Side-chain variation in a minibinder directed at a PerC family regulator

The surface covered by the binder was a largely helical patch on a PerC family transcriptional regulator from Enterobacteriaceae. Leucine and alanine side chains lay there among polar and charged ones, with further contributions from strand residues and a loop proline. The binder, a miniprotein of 94 residues, met this patch with its first and third helices. All structures and binding outcomes described here were predicted by computation, and none came from an experiment.

Target sequence: MSIASKVLQYVIENPGCNYRDIAKAMPGTNTSTINRCLGRFYEEGKLRRDFQESTLTYYPSNQTLAETLSEEDLRTLTGLENRAQQLEAQGLYFRAASVWLKAFDMAISSTDRNRYVSRRALCLRHAGNFMTPEGRCYLAGRYVGEEK

Starting binder sequence: SNENEERLKRLQRILAFAEQAVKEGFLSPEERAASERQLREARRGLDEVARMKNPDPEIVMSMLNRASRTMLEVVQVILAANAEEAERQARRNS

Co-folded model of the target and the binder:
């Protein structure tokens, strides 16, 4: 993570901090670099600032809060995608299909939702291909709609 | 897990700033009331997670996702309202 990203993240996690607080958290980083990052983020509208007791204190802007919350949603989807792919690699296709369904339920964009539906359908097809002949009907009965 | 605990702490801090943003934003009375209700729901959810002992990580994740989405909706309403006010100000100055 870049120095600038670390500075921004610190302010998100510690609203009302000043540059000295950040310098303590980043002991190898020049304070002039920290102040340059803070000033740039303020001018870009990513931070708000206040002047208290002869020093500037910084806060996330509403734009930064929205971006942080959007990234939280995306990070969660990325985590679900990684877990589903790990389960697929282990051959655990019914479990992977369940994780793809959770990703579908969380997704906002139609592109992502269509992709997750497709990935789930592929997992269920693989699960059917590796079951014994007598097992397919029983497992299909437990996973309504898997075979479509 | 440690990730869920850190996420809870982040969301609790974001919630506090979302609450302040509702107070300071250019929201209509109806938008403000709806946003305040949504943030109370998000706070209730986060407080419940904080009280849980040895909870199922998947349940915690679901509750944190719900609170996060609720807060995002509120902040997006505030951004839209503030952008409309900025546009109105620009028209008056042109």
């Amino acid at each position: 993570m870049s120095i600038a990203s670390k500075v921004l993240q610190y302010v998100i996690e510690n609203p009302g901090c000043n540059y000295r607080d950040i310098a303590k958290a980043m002991p190898g980083t020049n304070t002039s670099t920290i102040n340059r990052c803070l000033g740039r983020f303020y001018e870009e509208g990513k931070l708000r600032r206040d002047f208290q007791e002869s020093t500037l204190t910084y806060y996330p802007s509403n734009q930064t809060l929205a971006e942080t919350l959007s990234e939280e949603d995306l990070r969660t989807l990325t985590g679900l995608e990684n877990r589903a792919q790990q389960l697929e690699a282990q051959g655990l296709y019914f479990r992977a299909a369940s994780v793809w369904l959770k990703a579908f339920d969380m997704a906002i964009s139609s592109t992502d939702r269509n992709r997750y539906v497709s990935r789930r359908a592929l997992c269920l097809r693989h699960a059917g291909n590796f079951m014994t002949p007598e097992g397919r009907c029983y497992l299909a009965g437990r996973y309504v709609g898997e075979e479509k | 897990s440690n990730e869920n605990e850190e996420r809870l702490k982040r969301l609790q801090r974001i919630l506090a700033f979302a609450e302040q943003a509702v107070k300071e934003g250019f929201l209509s009375p109806e938008e403000r009331a709806a946003s305040e209700r949504q943030l109370r729901e998000a706070r209730r959810g986060l407080d419940e997670v904080a009280r849980m002992k040895n909870p199922d990580p998947e349940i915690v994740m679901s509750m944190l996702n719900r609170a996060s989405r609720t807060m995002l909706e509120v902040v997006q309403v505030i951004l839209a309202a503030n952008a409309e006010e900025a546009e109105r100000q620009a028209r008056r100055n042109s």

Each candidate was made from the best design so far, termed the incumbent, and was compared with it.

When it came to mutating isoleucine 14 to proline, predicted binding became far worse. The isoleucine, in the binder's first helix, had rested against target Leu65 and Leu69, whereas the candidate could not be placed reliably. Proline lacks the amide hydrogen needed for helical hydrogen bonding, so it probably disturbed the helix as well as removing nonpolar contact.

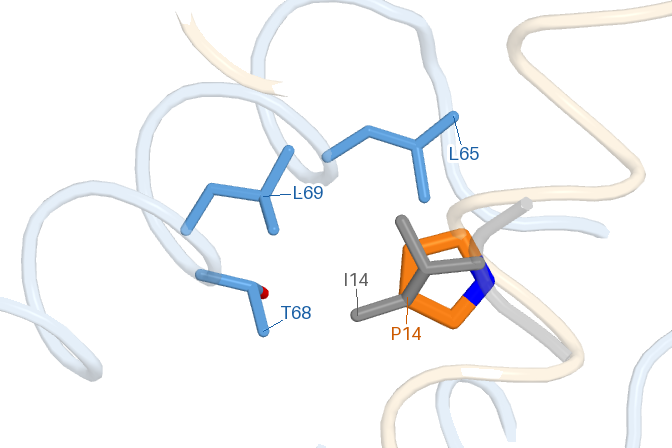
Isoleucine 14 to proline, overlaid on the earlier pose, with the old side chain in gray, the new one in orange and target Leu65, Thr68 and Leu69 in blue. The close-ups each come from a single predicted structure, whose polar contacts are dashed; only those that persist from model to model count as bonds in the text.

Predicted affinity after mutating leucine 72 to arginine stood far below that of the incumbent. From the third helix, the leucine had covered target Ala66 and Leu69; with arginine, no convincing complex emerged. These nonpolar partners presumably offered nothing to compensate for burying a long, charged side chain.

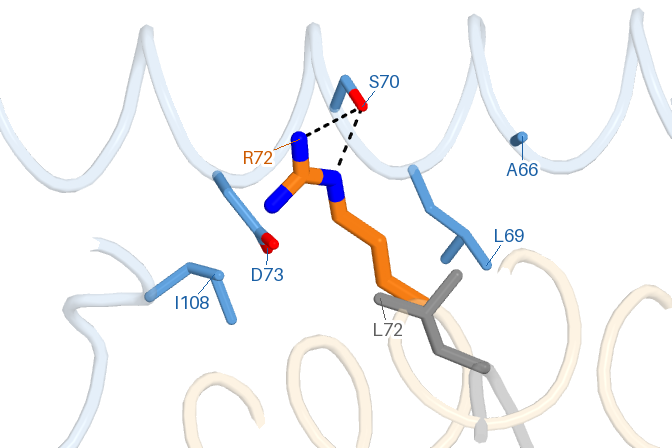
Leucine 72 to arginine, with target Ala66, Leu69, Ser70, Asp73 and Ile108.

A candidate changing asparagine 82 to methionine was expected to come out behind the incumbent if tested. The asparagine, in the third helix, had only grazed target Asn62, yet its replacement left the binding arrangement uncertain. Methionine may have been a poor match for that polar neighbour, although so slight a contact hardly explained the loss.

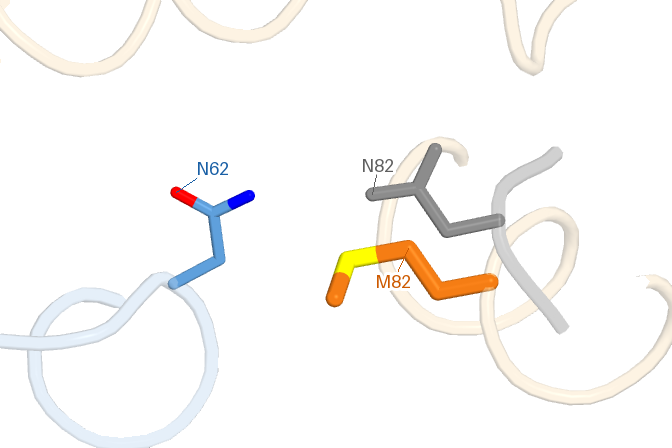
Asparagine 82 to methionine, beside target Asn62.

With the mutation of serine 68 to isoleucine, modelled binding improved. The small serine in the third helix had scarcely reached target Leu69, Glu72 and Asp73, whereas isoleucine lay against them, plausibly filling spare room. Elsewhere, binder Phe17 gained contact with target Pro60, and binder Arg7 formed a hydrogen bond to the backbone of target Glu72 while approaching the like charge of target Arg75. This candidate became the incumbent.

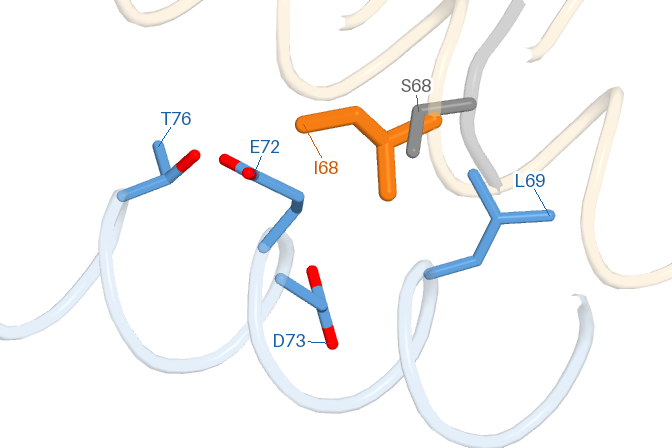
Serine 68 to isoleucine, with target Leu69, Glu72, Asp73 and Thr76.

Computed affinity after mutating asparagine 82 to glutamate stood above that of the incumbent. A glancing contact with target Asn62 became close packing and a hydrogen bond. Binder Glu58 also gained a salt bridge to target Arg95, while binder Val75 lost contact with target Leu65. Since methionine had also offered extra reach, the benefit probably lay in combining length with a good hydrogen-bond acceptor. The glutamate was carried forward.

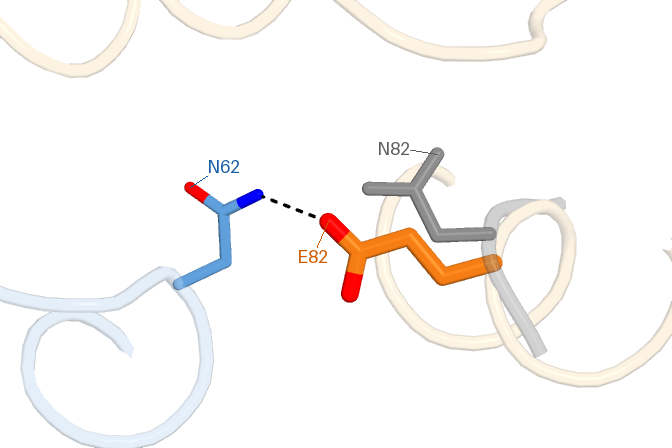
Asparagine 82 to glutamate, beside target Asn62.

A candidate combining isoleucine 14 to tyrosine, phenylalanine 17 to leucine and isoleucine 68 to asparagine was predicted to finish ahead of the incumbent. Where binder Ile14 had by then engaged only target Leu69, the broader tyrosine spread across target Leu65, Thr68, Leu69 and Glu72. A turn along the first helix, binder Leu17 kept the phenylalanine's contacts with target Pro15, Pro60 and Leu65 but gave up Tyr59. Binder Asn68 exchanged the isoleucine's packing for a hydrogen bond to the backbone of target Leu69.

Other contacts shifted too. Binder Val75 regained target Leu65, binder Leu11 left target Glu72, and binder Arg7 lost both its backbone hydrogen bond and its proximity to target Arg75. The tyrosine's wider coverage may have helped, but no mutation could be credited separately. All three passed into the new incumbent.

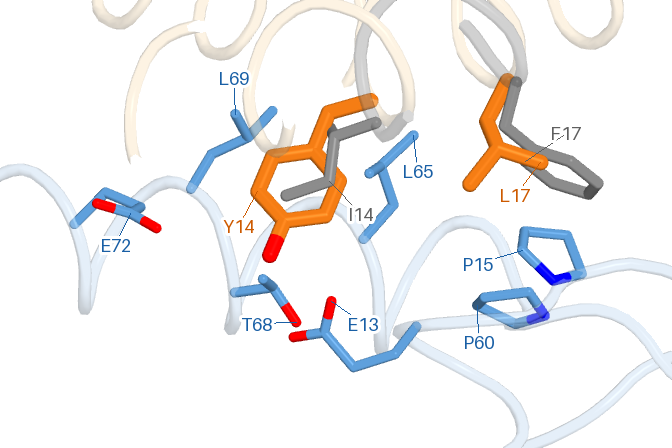
Isoleucine 14 to tyrosine and phenylalanine 17 to leucine, with target residues including Pro15, Pro60, Leu65, Thr68, Leu69 and Glu72.

As for valine 75 to asparagine, predicted binding deteriorated sharply. The valine, in the third helix, had nestled against target Asn62, Leu65 and Ala66, and the candidate had no dependable bound position. Although similar in size, asparagine carries an amide that probably lost water here without finding adequate hydrogen bonds in return.

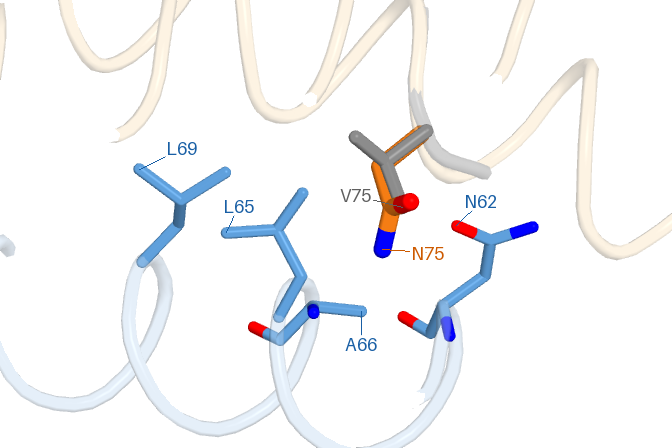
Valine 75 to asparagine, overlaid on the earlier pose, with target Asn62, Leu65, Ala66 and Leu69.

Modelled affinity after mutating asparagine 65 to lysine stood about level with that of the incumbent. This third-helix position kept its contact with target Thr76 and added a salt bridge to target Asp73, together with packing against target Met106 and a hydrogen bond to its backbone. The cost of desolvating and ordering a flexible lysine may have cancelled these gains, and the asparagine was retained.

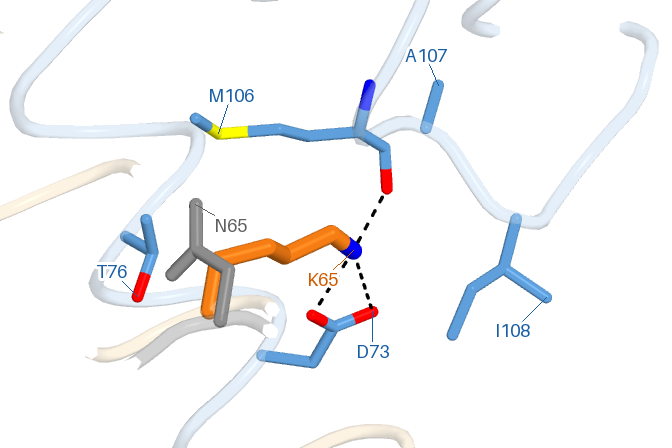
Asparagine 65 to lysine, with target Asp73, Thr76, Met106, Ala107 and Ile108.

A test of glutamate 58 to aspartate was expected to show roughly a tie with the incumbent. The glutamate, in the third helix, no longer had a stable partner in that design, whereas aspartate formed salt bridges with target Arg83 and Lys102. Ion pairs exposed to water often contribute little, which may have applied here. The mutation was not kept.

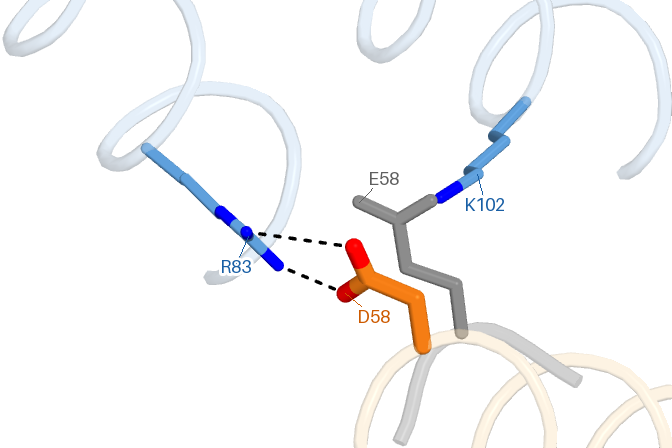
Glutamate 58 to aspartate, with target Arg83 and Lys102.

In the case of arginine 69 to threonine, computed binding stayed about where it was. Both side chains merely brushed target Asp73 from the third helix, suggesting that the arginine's charge had been of little use. Binder Tyr14 picked up a contact with target Ile12, but the incumbent remained in place.

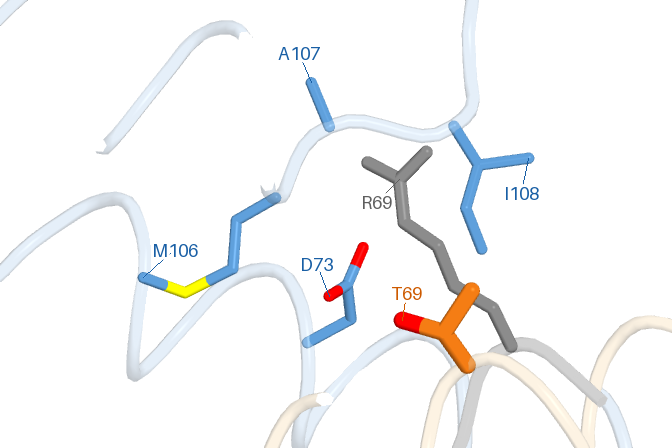
Arginine 69 to threonine, with target Asp73, Met106, Ala107 and Ile108.

Predicted affinity after mutating arginine 13 to glutamate fell far below that of the incumbent. The arginine, in the first helix, had lain along target Glu13 and donated a hydrogen bond to its backbone. The candidate yielded no trustworthy complex, probably because glutamate could not donate that bond and brought a negative charge beside an acidic residue.

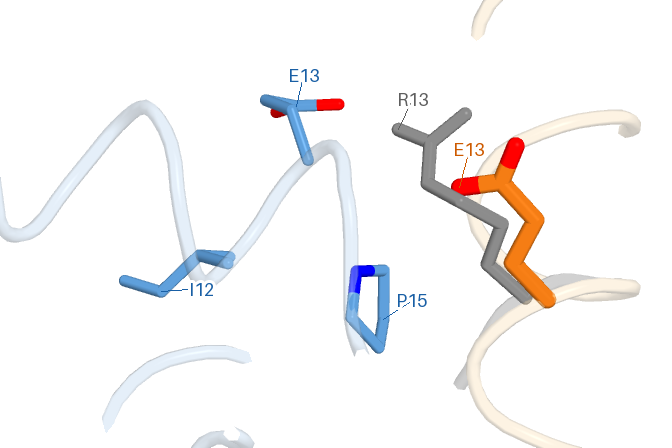
Arginine 13 to glutamate, overlaid on the earlier pose, with target Ile12, Glu13 and Pro15.

The candidate changing leucine 79 to glutamine was predicted to come out about even with the incumbent. Leucine had contacted target Asn62 and Gln63 from the third helix; glutamine kept only the former, while binder Tyr14 again reached target Ile12. These polar surroundings apparently did not require a hydrocarbon side chain, though the leucine stayed.

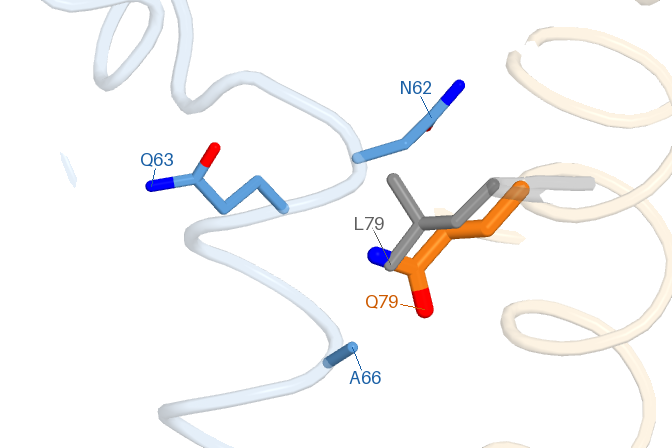
Leucine 79 to glutamine, with target Asn62, Gln63 and Ala66.

When the mutation was valine 75 to glutamate, modelled binding became much worse. The valine's fit against target Asn62, Leu65 and Ala66 gave way to an ill-defined complex. Taken with the asparagine result, this suggested a site poorly suited to polar groups, whether neutral or acidic.

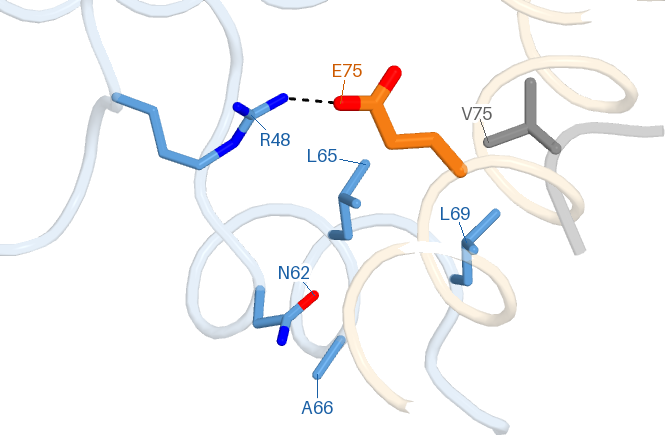
Valine 75 to glutamate, with target Arg48, Asn62, Leu65, Ala66 and Leu69.

Computed affinity after mutating glutamate 24 to glutamine remained close to that of the incumbent. Either residue only skimmed target Arg48 from the first helix, so removing the charge presumably cost little. New hydrogen bonds joined binder Gln20 to target Arg48 and binder Asn65 to target Thr76 without evident benefit, and the mutation was not adopted.

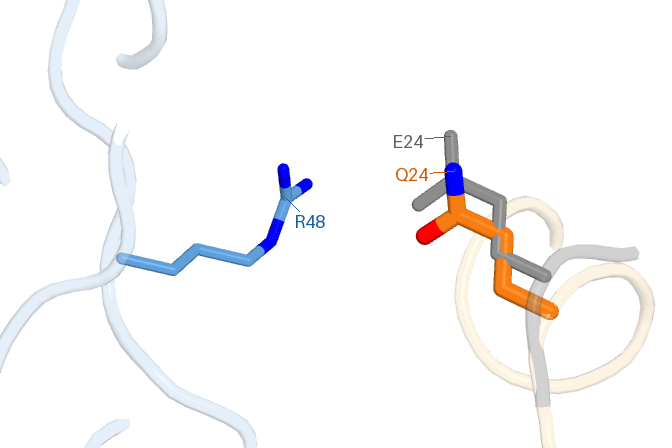
Glutamate 24 to glutamine, beside target Arg48.

A candidate joining arginine 10 to glutamate, alanine 21 to isoleucine and glutamate 24 to valine was expected to trail far behind the incumbent. With these first-helix changes, its position on the target was unresolved. Binder Arg10 had formed a salt bridge with target Glu72, despite the nearby target Arg75, while binder Ala21 and Glu24 had made marginal contact with target Asn62 and Arg48, respectively. Charge reversal was a plausible cause, but crowding by isoleucine or weakening of the helix by the β-branched residues could not be excluded.

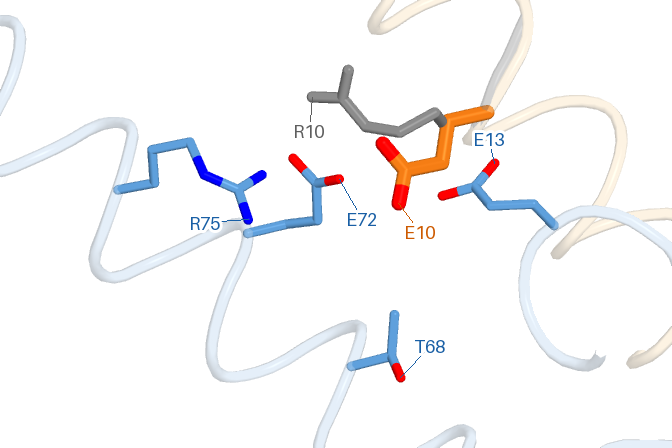
Arginine 10 to glutamate, overlaid on the earlier pose, with target Glu13, Thr68, Glu72 and Arg75.

For isoleucine 78 to methionine, predicted binding was essentially unchanged. The longer methionine extended from the third helix to lie against target Asn62, which isoleucine had hardly reached. Nonpolar contact with an amide probably offered little, and the incumbent was kept.

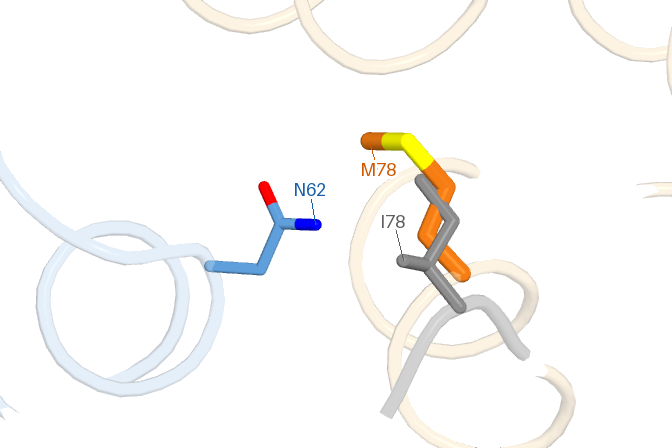
Isoleucine 78 to methionine, beside target Asn62.

Modelled affinity after mutating glutamate 58 to leucine stood roughly level with that of the incumbent. Where glutamate had lacked a lasting partner, leucine made only faint contact with target Leu80 and Val99, and it was not retained. Similar results for acidic and nonpolar residues implied that this position contributed little.

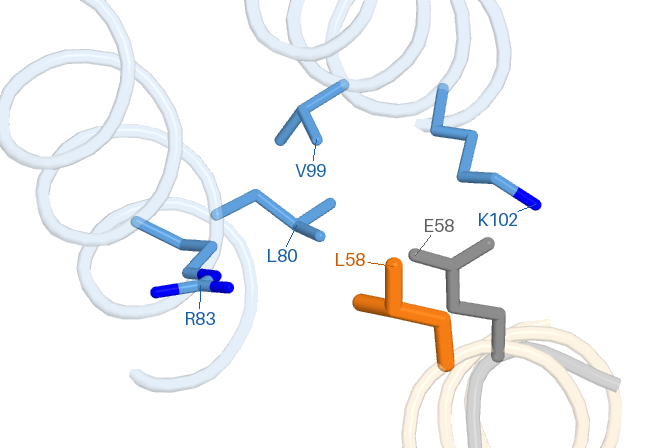
Glutamate 58 to leucine, with target Leu80, Arg83, Val99 and Lys102.

The best design overall thus differed from the start by isoleucine 14 to tyrosine, phenylalanine 17 to leucine, serine 68 to asparagine and asparagine 82 to glutamate. Its predicted binding was far better than that of the starting design, and its interface was modelled with confidence.

Final binder sequence: SNENEERLKRLQRYLALAEQAVKEGFLSPEERAASERQLREARRGLDEVARMKNPDPEIVMSMLNRANRTMLEVVQVILAAEAEEAERQARRNS

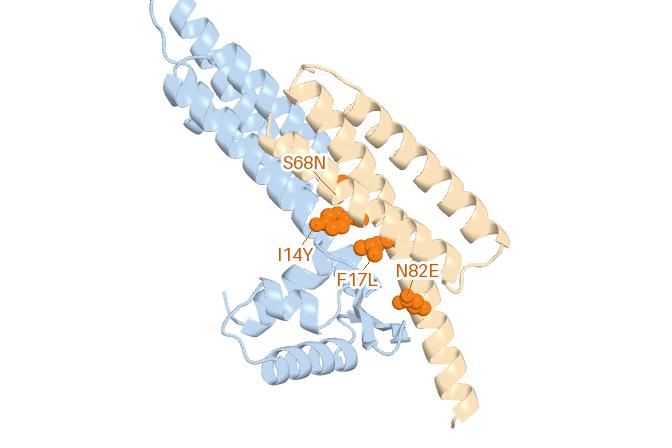
The whole final complex, with the target in pale blue, the binder in pale orange and the side chains that differ from the start as orange spheres.

The predictions favored a binder that covered target Leu65, Ala66 and Leu69 with largely nonpolar side chains, supplied by binder Tyr14, Leu17, Met71, Leu72 and Val75. Around this core they favored arginines facing acidic residues, with binder Arg13 at target Glu13 and binder Arg7 and Arg10 at target Glu72, although only Arg13 was varied alone. They also favored a long hydrogen-bond acceptor at binder position 82 to reach target Asn62, and a residue at binder position 68 able to engage target Leu69 through packing or a backbone hydrogen bond.

Binder positions 24, 58, 65, 69, 78 and 79 tolerated the substitutions examined, and added contacts there brought no clear predicted gain. The changes to avoid in the binder, according to the predictions, were proline at position 14, arginine at 72, polar or acidic residues at 75, methionine at 82, and charge reversal at 13 and possibly at 10.